# An antibody Fv against a Microviridae nonstructural protein

An arginine projecting from a helix was the most distinctive residue of this site, offering both a long side chain to pack against and a charged tip that can donate hydrogen bonds. It belonged to the target, a nonstructural protein from Microviridae sp., where the site spread across helices and neighbouring strands.

The target sequence, possibly a single domain of the protein: MVLNAYSIYDVKAANYRTPFFCSTNGMATRMFSDLAADQQSIVFKHPDDFKLYFIGTFDDYSGELDRVNVPEFLATASDFMAKA

The starting antibody Fv: VH: EVQLVESGGGLVQPGGSLRLSCATSGFTFSKNAMSWVRQPPGKALEWLGFIQSEAQSGTTEYSASVKGRFSISRDNSQSILYLQMNTLRAEDSATYYCARLNKNNEEALYWGQGTSVTVSS VL: DIVMTQSPSSLAVSAGEKVTMSCKSSQSLSSSGYKINWLAWYQQKPGQSPKLLIYWASKRHSGVPDRFTGSGSGTDFTLTINGVQAEDLAVYYCKQSYDGHTFGGGTKLELK

A model of the two together, with the target as the first chain:
Amino acid sequence: MVLNAYSIYDVKAANYRTPFFCSTNGMATRMFSDLAADQQSIVFKHPDDFKLYFIGTFDDYSGELDRVNVPEFLATASDFMAKA
Amino acid sequence: EVQLVESGGGLVQPGGSLRLSCATSGFTFSKNAMSWVRQPPGKALEWLGFIQSEAQSGTTEYSASVKGRFSISRDNSQSILYLQMNTLRAEDSATYYCARLNKNNEEALYWGQGTSVTVSS
Amino acid sequence: DIVMTQSPSSLAVSAGEKVTMSCKSSQSLSSSGYKINWLAWYQQKPGQSPKLLIYWASKRHSGVPDRFTGSGSGTDFTLTINGVQAEDLAVYYCKQSYDGHTFGGGTKLELK
């Protein structure tokens, strides 16, 4: 089974956090949106500074890990905030 | 301008097969997830499945109603999406739409005009 | 499997009226009450392909007039049209994307 690899980019720290794996962009976006809704998280506190990217794939049958050449942007945490 | 044009619909007998095509233009096809959705005459929309981008190995998912009978594929060099429909049944009669999905919410942003499939003896 | 139930199946209105239609899911469409609800609304005018109106229960897609308002959470969702116009006559479908993808049966909006 091929899994997609994702990471959250911290704009202020200028780095990517430890990657995580999901089967689809929708599942990764749900996990990221849940983090953005957690009032204890720095993502909730600074939602414009955290960005979700797709960064590669992992095949759990072969053990093969493949990166994309350029991380693909999916969402900024502020995208999940309600608008007036 | 984003365009999606389905073709390949027609009349087919039960147990038959049919391949639908969705020709795309106006966007980078290989970077986008695509979906098929159908609508029987006078009835609700039904999601059939989707295929992920080239970078995501074109991984597919299917609804339970068509899993094992239908297959979604893509030709990234020609920017064409396909739906292979096997073992067709009368309940598969519908208008079939292709759609380009939003990258993060997976909702269908762009739809083709549809192609009609009729399965009858 | 998540079942989506829309009501009413049809309704008739006069231009300028406020319209409300319901979508109910058999399971919660969010992991908690404060998180994103994975529900969308689509509009299908006669003879046309569907168009996305609302995603994440309440966020309007680009270009959708602000008379369309999505609300609700968990299992109960509402589409409201404030001041119906003639071009709004259509069938409206809700769709969940929390576990797989499932459309509701639709609500047909007609002119009195």
């Amino acid at each position: 089974m091929v899994l997609n690899a994702y990471s959250i980019y911290d704009v202020k720290a200028a780095n990517y956090r430890t990657p995580f794996f999901c089967s689809t962009n929708g599942m990764a976006t749900r996990m990221f949106s849940d983090l953005a809704a957690d009032q204890q998280s720095i993502v909730f506190k600074h939602p414009d500074d955290f960005k979700l990217y797709f960064i590669g794939t992992f095949d759990d049958y072969s053990g093969e890990l493949d990166r994309v050449n350029v991380p693909e942007f999916l969402a900024t945490a502020s995208d999940f905030m309600a608008k007036a | 301008e984003v365009q999606l044009v389905e073709s390949g619909g027609g009349l087919v007998q039960p147990g038959g097969s049919l391949r639908l095509s969705c020709a795309t233009s106006g966007f980078t096809f290989s970077k986008n997830a695509m979906s098929w959705v159908r609508q029987p005459p006078g009835k609700a929309l039904e999601w059939l499945g989707f295929i992920q981008s080239e970078a995501q190995s074109g991984t597919t998912e299917y609804s339970a109603s068509v899993k094992g009978r239908f297959s979604i594929s893509r030709d990234n060099s020609q920017s064409i999406l396909y739906l292979q429909m096997n073992t067709l049944r009368a309940e598969d009669s519908a208008t079939y739409y292709c759609a380009r999905l939003n990258k993060n919410n997976e909702e269908a942003l762009y739809w083709g005009q549809g192609t009609s499939v009729t399965v009858s003896s | 499997d998540i079942v989506m139930t829309q009501s009413p199946s049809s309704l008739a209105v006069s231009a300028g009226e406020k319209v409300t239609m319901s979508c109910k899911s058999s399971q919660s469409l969010s992991s908690s009450g404060y998180k994103i609800n994975w529900l969308a609304w689509y509009q299908q005018k006669p003879g046309q392909s569907p168009k996305l109106l609302i995603y994440w229960a309440s966020k309007r897609h680009s270009g959708v007039p602000d008379r369309f308002t999505g609300s609700g959470s968990g299992t109960d969702f509402t589409l409201t049209i404030n001041g119906v116009q003639a071009e709004d006559l259509a069938v409206y479908y809700c769709k969940q994307s929390y576990d797989g993808h499932t459309f509701g049966g639709g609500t047909k909006l007609e002119l009195k």

Every structure and outcome here was computed, and none was measured. Binder residues carry the prefix H: for the heavy chain or L: for the light chain, while target residues have no prefix. Numbering runs sequentially along each chain and follows no antibody scheme. Each variant was made from, and compared with, the best design so far, called the template.

## 1. L:p.Trp38Tyr

The substitution L:p.Trp38Tyr, in CDR-L1, made the modelled interaction much weaker. The tryptophan had rested against Thr29 and Arg30 on the target helix, whereas tyrosine kept only Arg30. Both side chains are aromatic, so the result suggested that the breadth of the indole was needed to cover this part of the helix. The starting design remained the template.

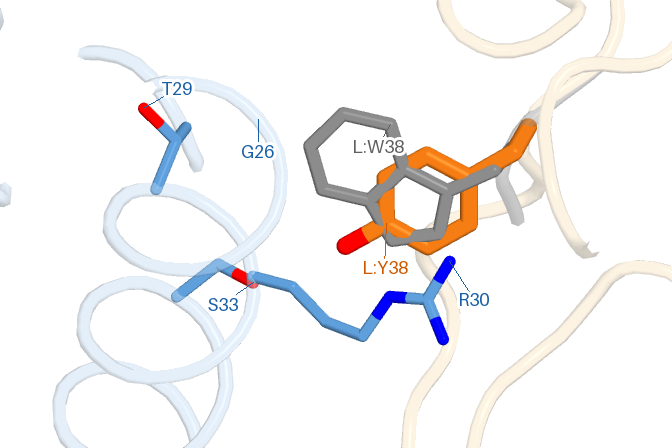
L:p.Trp38Tyr beside target Gly26, Thr29, Arg30 and Ser33, with the old side chain in gray, the new one in orange and the target's residues in blue. These views use one predicted model apiece and draw its polar contacts as dashes; the text counts only contacts that most of the models share.

## 2. H:p.Ala55Ser and L:p.Tyr98Lys

With H:p.Ala55Ser in CDR-H2 and L:p.Tyr98Lys in CDR-L3, the modelled interaction became far weaker, and both were dropped. H:Ala55 had touched Phe54, while L:Tyr98 had lain against Arg30 and hydrogen-bonded to it through the backbone. The variant could not be placed reliably on the target. A lysine near arginine might have caused repulsion, and a hydroxyl might have suited the phenyl ring poorly, but neither effect was isolated.

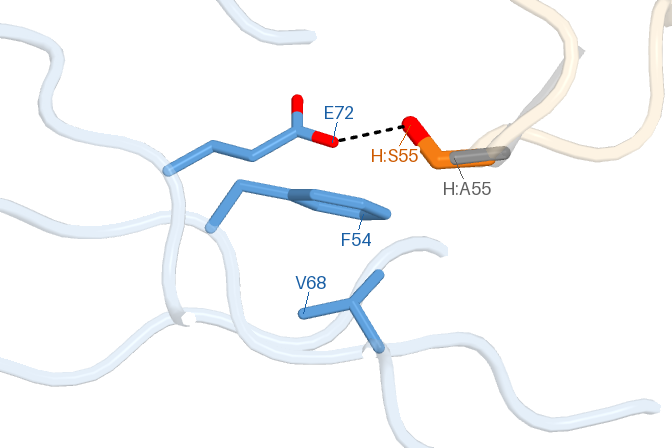
H:p.Ala55Ser with target Phe54, Val68 and Glu72.

## 3. H:p.Gln56Leu and L:p.Lys59Ile

Pairing H:p.Gln56Leu in CDR-H2 with L:p.Lys59Ile in CDR-L2 greatly weakened the modelled interaction, so the template stood. H:Gln56 had fitted against Asn4 and Phe54 and hydrogen-bonded to Asn25, and L:Lys59 had bonded to the backbone of Asp79. No trustworthy arrangement emerged for the variant. Hydrocarbon side chains cannot make those hydrogen bonds, which offered a plausible reason for the loss.

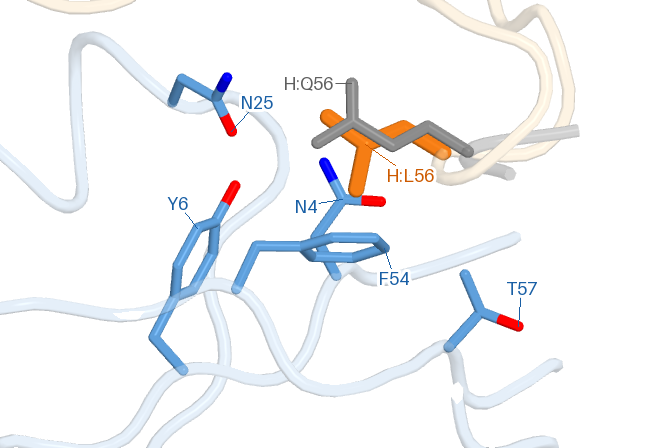
H:p.Gln56Leu, with the variant laid onto the earlier design's pose, among target Asn4, Tyr6, Asn25, Phe54 and Thr57.

## 4. H:p.Phe50Asp and H:p.Ser57Asn

A much weaker modelled interaction followed the CDR-H2 substitutions H:p.Phe50Asp and H:p.Ser57Asn, and neither was kept. In the template, H:Phe50 had leaned on Thr24 and H:Ser57 on Val2. The new contacts were unknown because the binding geometry was uncertain. Replacing a large ring with a small carboxylate may have removed packing and partly buried a charge, although the asparagine could also have contributed.

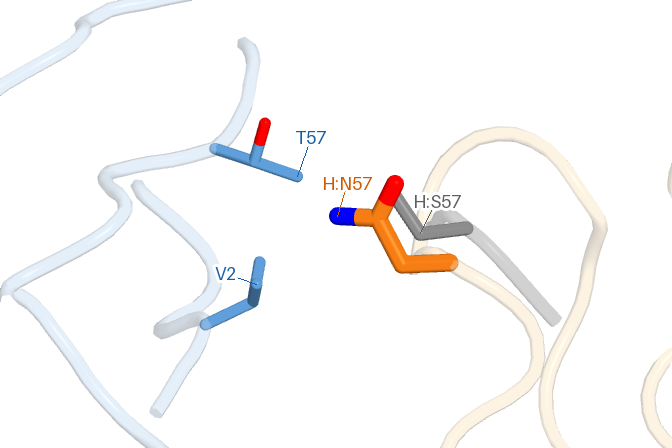
H:p.Ser57Asn near target Val2 and Thr57.

## 5. H:p.Ser57Val

On its own, H:p.Ser57Val made the modelled interaction stronger. Like the serine before it, the valine contacted Val2 on a target strand, so the partner stayed the same while the chemistry changed. A branched hydrocarbon probably matched that nonpolar neighbour better than a small hydroxyl group did. This variant became the template.

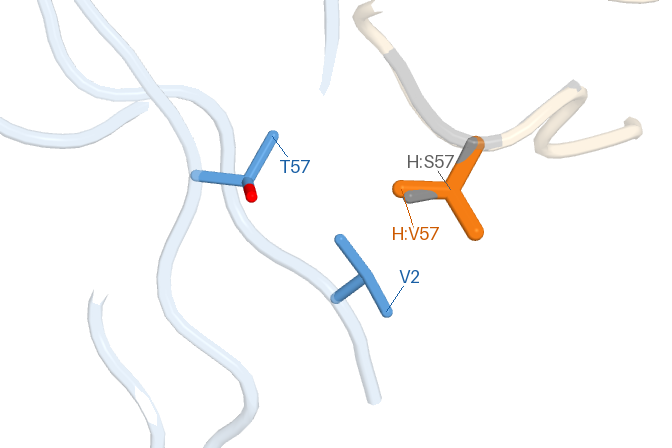
H:p.Ser57Val near target Val2 and Thr57.

## 6. H:p.Gln52Gly and H:p.Thr59Asn

The modelled interaction weakened sharply when H:p.Gln52Gly and H:p.Thr59Asn entered CDR-H2, and the pair was discarded. H:Gln52 had hydrogen-bonded to Asn4 and the backbone of Ser23, whereas H:Thr59 had only grazed Val2. The variant gave no dependable model of the complex. Glycine has no side chain to make those bonds and can also loosen a loop, making it the likelier cause, though it was not tested alone.

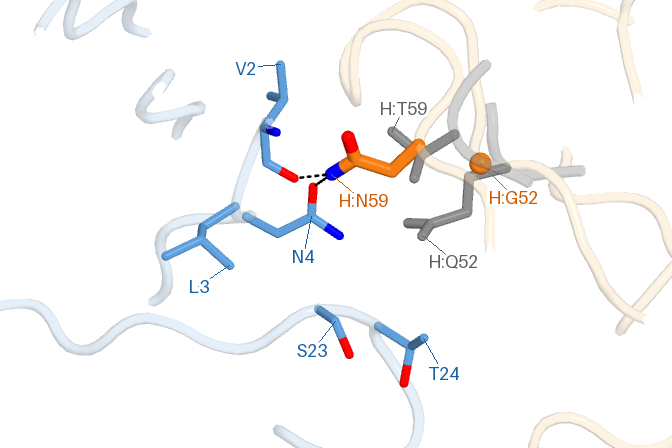
H:p.Thr59Asn and H:p.Gln52Gly with target Val2, Leu3, Asn4, Ser23 and Thr24.

## 7. H:p.Lys103Tyr and L:p.Tyr98Trp

Together, H:p.Lys103Tyr in CDR-H3 and L:p.Tyr98Trp in CDR-L3 left the modelled interaction about as strong as before. H:Tyr103 preserved the backbone hydrogen bond to Asn25 and added packing against Leu74. L:Trp98 engaged Arg30 just as tyrosine had. Elsewhere, L:Tyr34 settled against Asp34 and Ala37 as L:Lys35 lost touch with Asp34. The larger side chains were accommodated without a net benefit, and the template was retained.

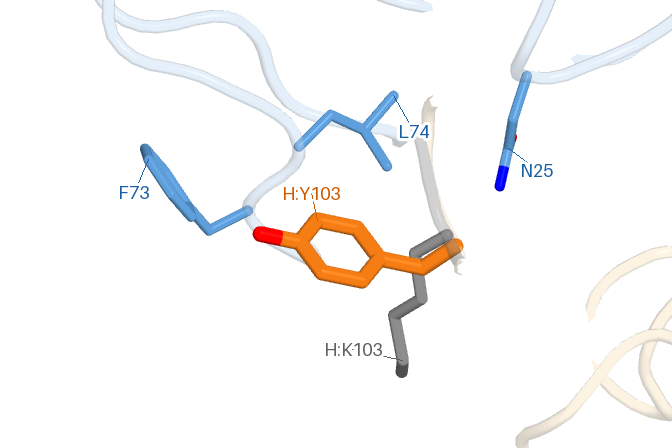
H:p.Lys103Tyr beside target Asn25, Phe73 and Leu74.

## 8. H:p.Phe50Asp, H:p.Thr59Arg and H:p.Lys103Arg

Combining H:p.Phe50Asp, H:p.Thr59Arg and H:p.Lys103Arg gave a far weaker modelled interaction, and none was carried forward. The original residues had, respectively, packed against Thr24, brushed Val2 and made a backbone bond to Asn25. Their replacements could not be located with confidence. Aspartate at H:50 had also appeared in variant 4, which cast suspicion on it, although other substitutions accompanied it both times.

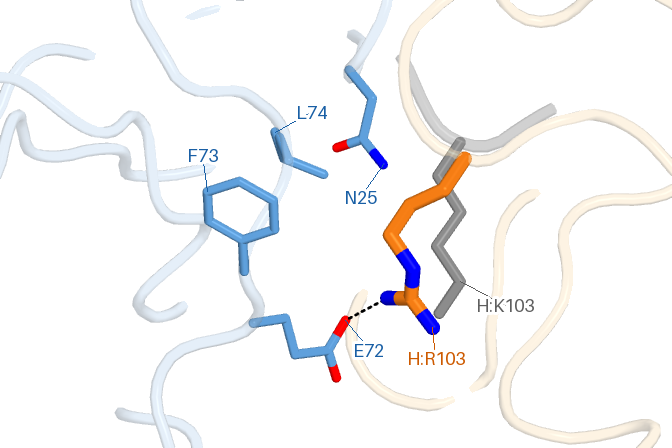
H:p.Lys103Arg with target Asn25, Glu72, Phe73 and Leu74.

## 9. H:p.Lys103His

The single substitution H:p.Lys103His made no appreciable difference to the modelled interaction and was not adopted. Histidine kept the backbone hydrogen bond to Asn25, packed against Leu74 and bonded to that residue's backbone. These additions did not explain the unchanged outcome. One possibility was that they merely repaid the cost of displacing water from the polar groups involved.

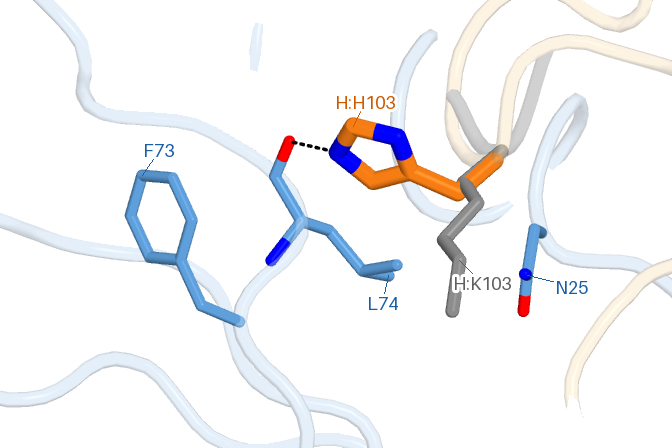
H:p.Lys103His beside target Asn25, Phe73 and Leu74.

## 10. H:p.Ala55Val and H:p.Glu106Tyr

After H:p.Ala55Val in CDR-H2 and H:p.Glu106Tyr in CDR-H3, the modelled interaction was much weaker, so the template stayed. Valine still met Phe54, as alanine had. H:Glu106 had nestled against Gly26 and hydrogen-bonded to its backbone, but tyrosine lay against Thr24 and Asn25 instead. The ring may have been too bulky for the space over Gly26, although crowding by the valine could not be excluded.

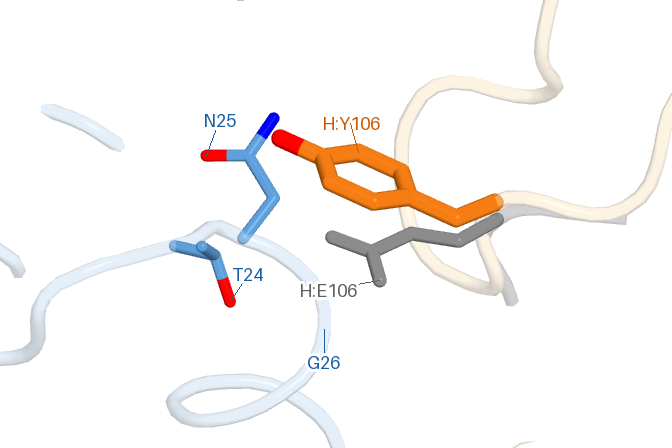
H:p.Glu106Tyr with target Thr24, Asn25 and Gly26.

## 11. H:p.Val57Lys and L:p.Lys35Leu

With H:p.Val57Lys in CDR-H2 and L:p.Lys35Leu in CDR-L1, the modelled interaction grew stronger. H:Lys57 retained the valine's contact with Val2, extended to Thr57 and Asp66, and formed a salt bridge with Asp66. Lysine can serve both roles because its charge sits at the end of a hydrocarbon stem. At L:35, packing against Asp34 gave way to a glancing contact with Ala37. The salt bridge was an attractive explanation, but the two effects were not separated. Both substitutions entered the template.

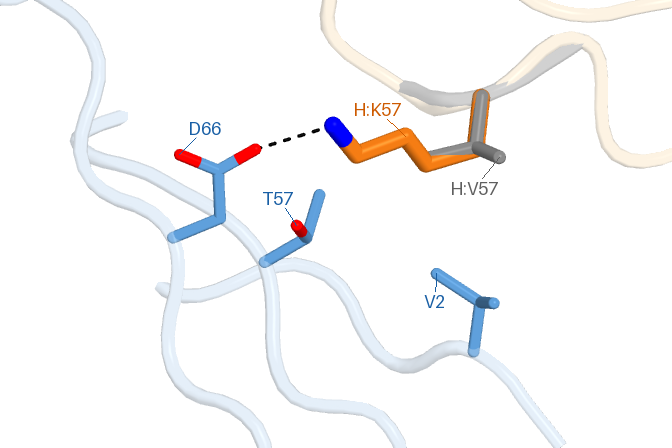
H:p.Val57Lys with target Val2, Thr57 and Asp66.

## 12. H:p.Asn102Ser, L:p.Ile36Leu and L:p.Tyr98Ile

The combination of H:p.Asn102Ser, L:p.Ile36Leu and L:p.Tyr98Ile strengthened the modelled interaction and became the template. Position H:102, in CDR-H3, made no lasting contact with the target before or after. In CDR-L1, L:Ile36 had touched only Phe80 in the preceding template, while leucine reached Ser33 as well. L:Ile98 gave up the tyrosine's packing against Arg30 but kept the backbone hydrogen bond.

Nearby, the backbone of L:Gly33 gained a hydrogen bond to Asp34, and L:Trp38 gained contact with Gly26. CDR-L1 thus seemed to sit more closely along the helix, though no single substitution could be credited.

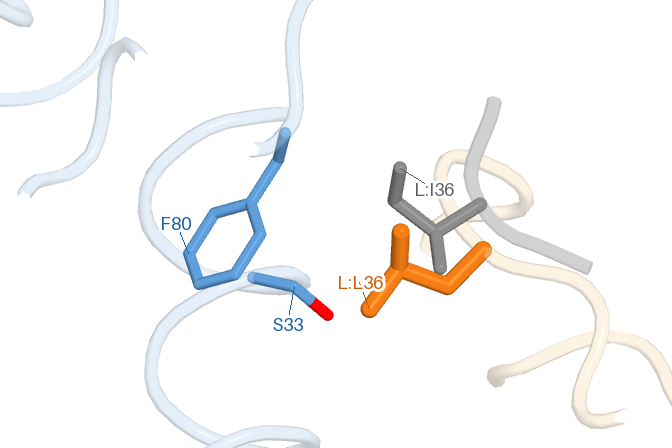
L:p.Ile36Leu beside target Ser33 and Phe80.

## 13. H:p.Gln56Glu

Introducing H:p.Gln56Glu into CDR-H2 left the modelled interaction far weaker, and glutamine was retained. Glutamate still packed against Asn4 and Phe54, but it hydrogen-bonded to Asn4 instead of Asn25. H:Gln52 lost its own bond to Asn4, and H:Asn104 lost its packing against Thr29. Although similar to glutamine in shape, glutamate is charged and lacks a side-chain hydrogen-bond donor. That difference probably disrupted a shared polar network, a reading consistent with the leucine in variant 3.

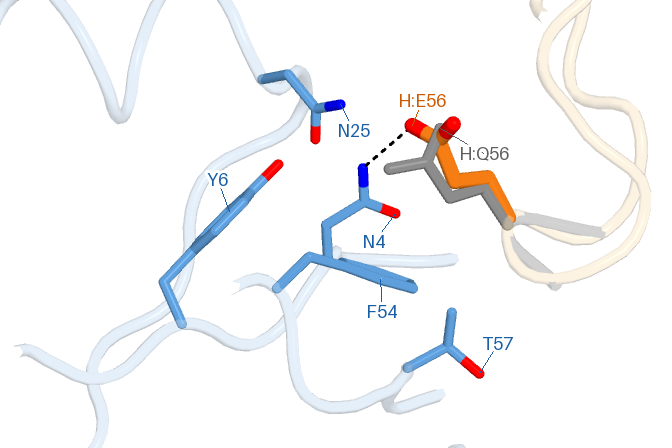
H:p.Gln56Glu among target Asn4, Tyr6, Asn25, Phe54 and Thr57.

## 14. H:p.Gln52Leu and L:p.Leu35Gln

The pair H:p.Gln52Leu and L:p.Leu35Gln weakened the modelled interaction and was set aside. H:Leu52 only skimmed Asn4 and Ser23, where glutamine had made hydrogen bonds. L:Leu35 had by now settled against Ala36, Ala37 and Met81 in the template, but glutamine found no stable contact there. Each position appeared to have received chemistry unsuited to its neighbours, nonpolar in the first case and polar in the second.

The contacts that L:Gly33, L:Leu36 and L:Trp38 had gained in variant 12 also disappeared. New packing of L:Tyr34 against Asp34 and Ala37, and a backbone bond from L:Ser97 to Arg30, evidently did not compensate.

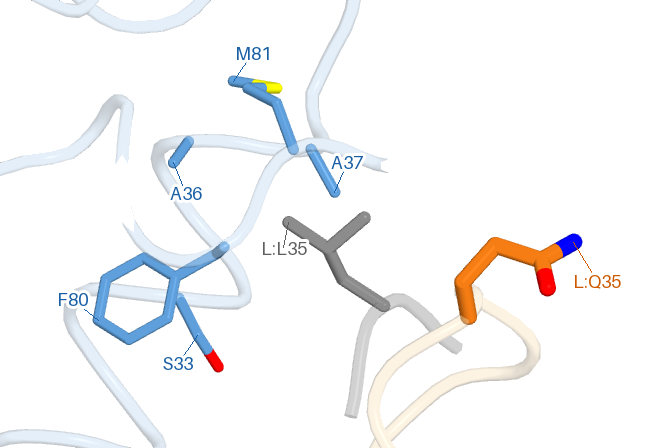
L:p.Leu35Gln with target Ser33, Ala36, Ala37, Phe80 and Met81.

## 15. H:p.Glu106Leu

The modelled interaction was essentially unchanged by H:p.Glu106Leu in CDR-H3, so the template was kept. Leucine lost the hydrogen bond to the backbone of Gly26 but still packed against that residue. Set beside the tyrosine of variant 10, which had left Gly26, this suggested that fit mattered more here than charge.

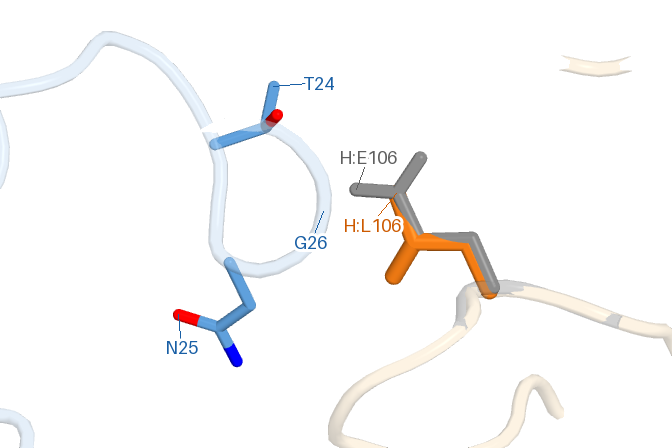
H:p.Glu106Leu with target Thr24, Asn25 and Gly26.

## The final design and what the target wanted

The best design was variant 12, whose modelled interaction was far stronger than that of the start and whose interface was predicted with confidence. Relative to the start, it carried H:p.Ser57Lys, H:p.Asn102Ser, L:p.Lys35Leu, L:p.Ile36Leu and L:p.Tyr98Ile.

Its sequence: VH: EVQLVESGGGLVQPGGSLRLSCATSGFTFSKNAMSWVRQPPGKALEWLGFIQSEAQKGTTEYSASVKGRFSISRDNSQSILYLQMNTLRAEDSATYYCARLSKNNEEALYWGQGTSVTVSS VL: DIVMTQSPSSLAVSAGEKVTMSCKSSQSLSSSGYLLNWLAWYQQKPGQSPKLLIYWASKRHSGVPDRFTGSGSGTDFTLTINGVQAEDLAVYYCKQSIDGHTFGGGTKLELK

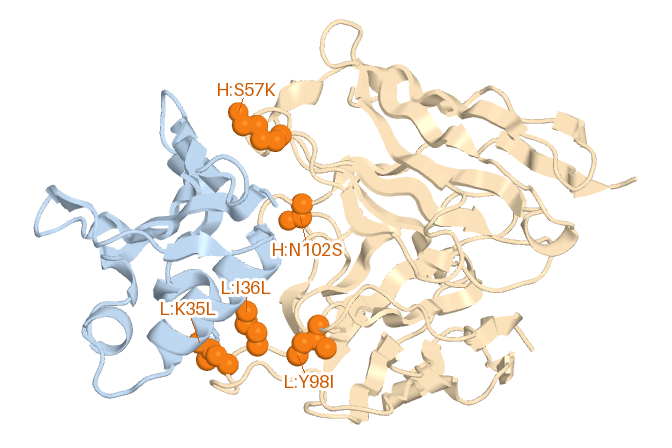
The whole final complex, with the target in pale blue, the binder in pale orange and the side chains that differ from the start as orange spheres.

On the heavy chain, the predictions favored glutamines at H:52 and H:56 to hydrogen-bond with the polar cluster of Asn4, Ser23 and Asn25, alongside a small H:Ala55 against Phe54. At H:57 they favored hydrocarbon against Val2, supplied in the best design by a lysine that also reached Asp66. CDR-H3 held Thr29 and Leu74 through H:Asn104, which was never varied. H:103 bonded through its backbone and tolerated histidine or tyrosine, while either glutamate or leucine at H:106 could cover Gly26.

On the light chain, the predictions favored tryptophan at L:38 across Gly26, Thr29 and Arg30, with leucines at L:35 and L:36 on the patch around Ala37, Phe80 and Met81. L:Trp56 also covered Phe80, while L:Ser31, L:Ser32 and L:Gly33 bonded to Asp34 and L:Lys59 to the backbone of Asp79. The backbone bond from L:98 to Arg30 did not require an aromatic side chain.

The clearest changes to avoid were tyrosine at L:38 and glutamate at H:56, each of which greatly weakened the modelled interaction by itself. Less directly, the combined variants argued against aspartate at H:50, a bulky ring at H:106, lysine at L:98, and removing the hydrogen-bonding side chains at H:52 and L:59.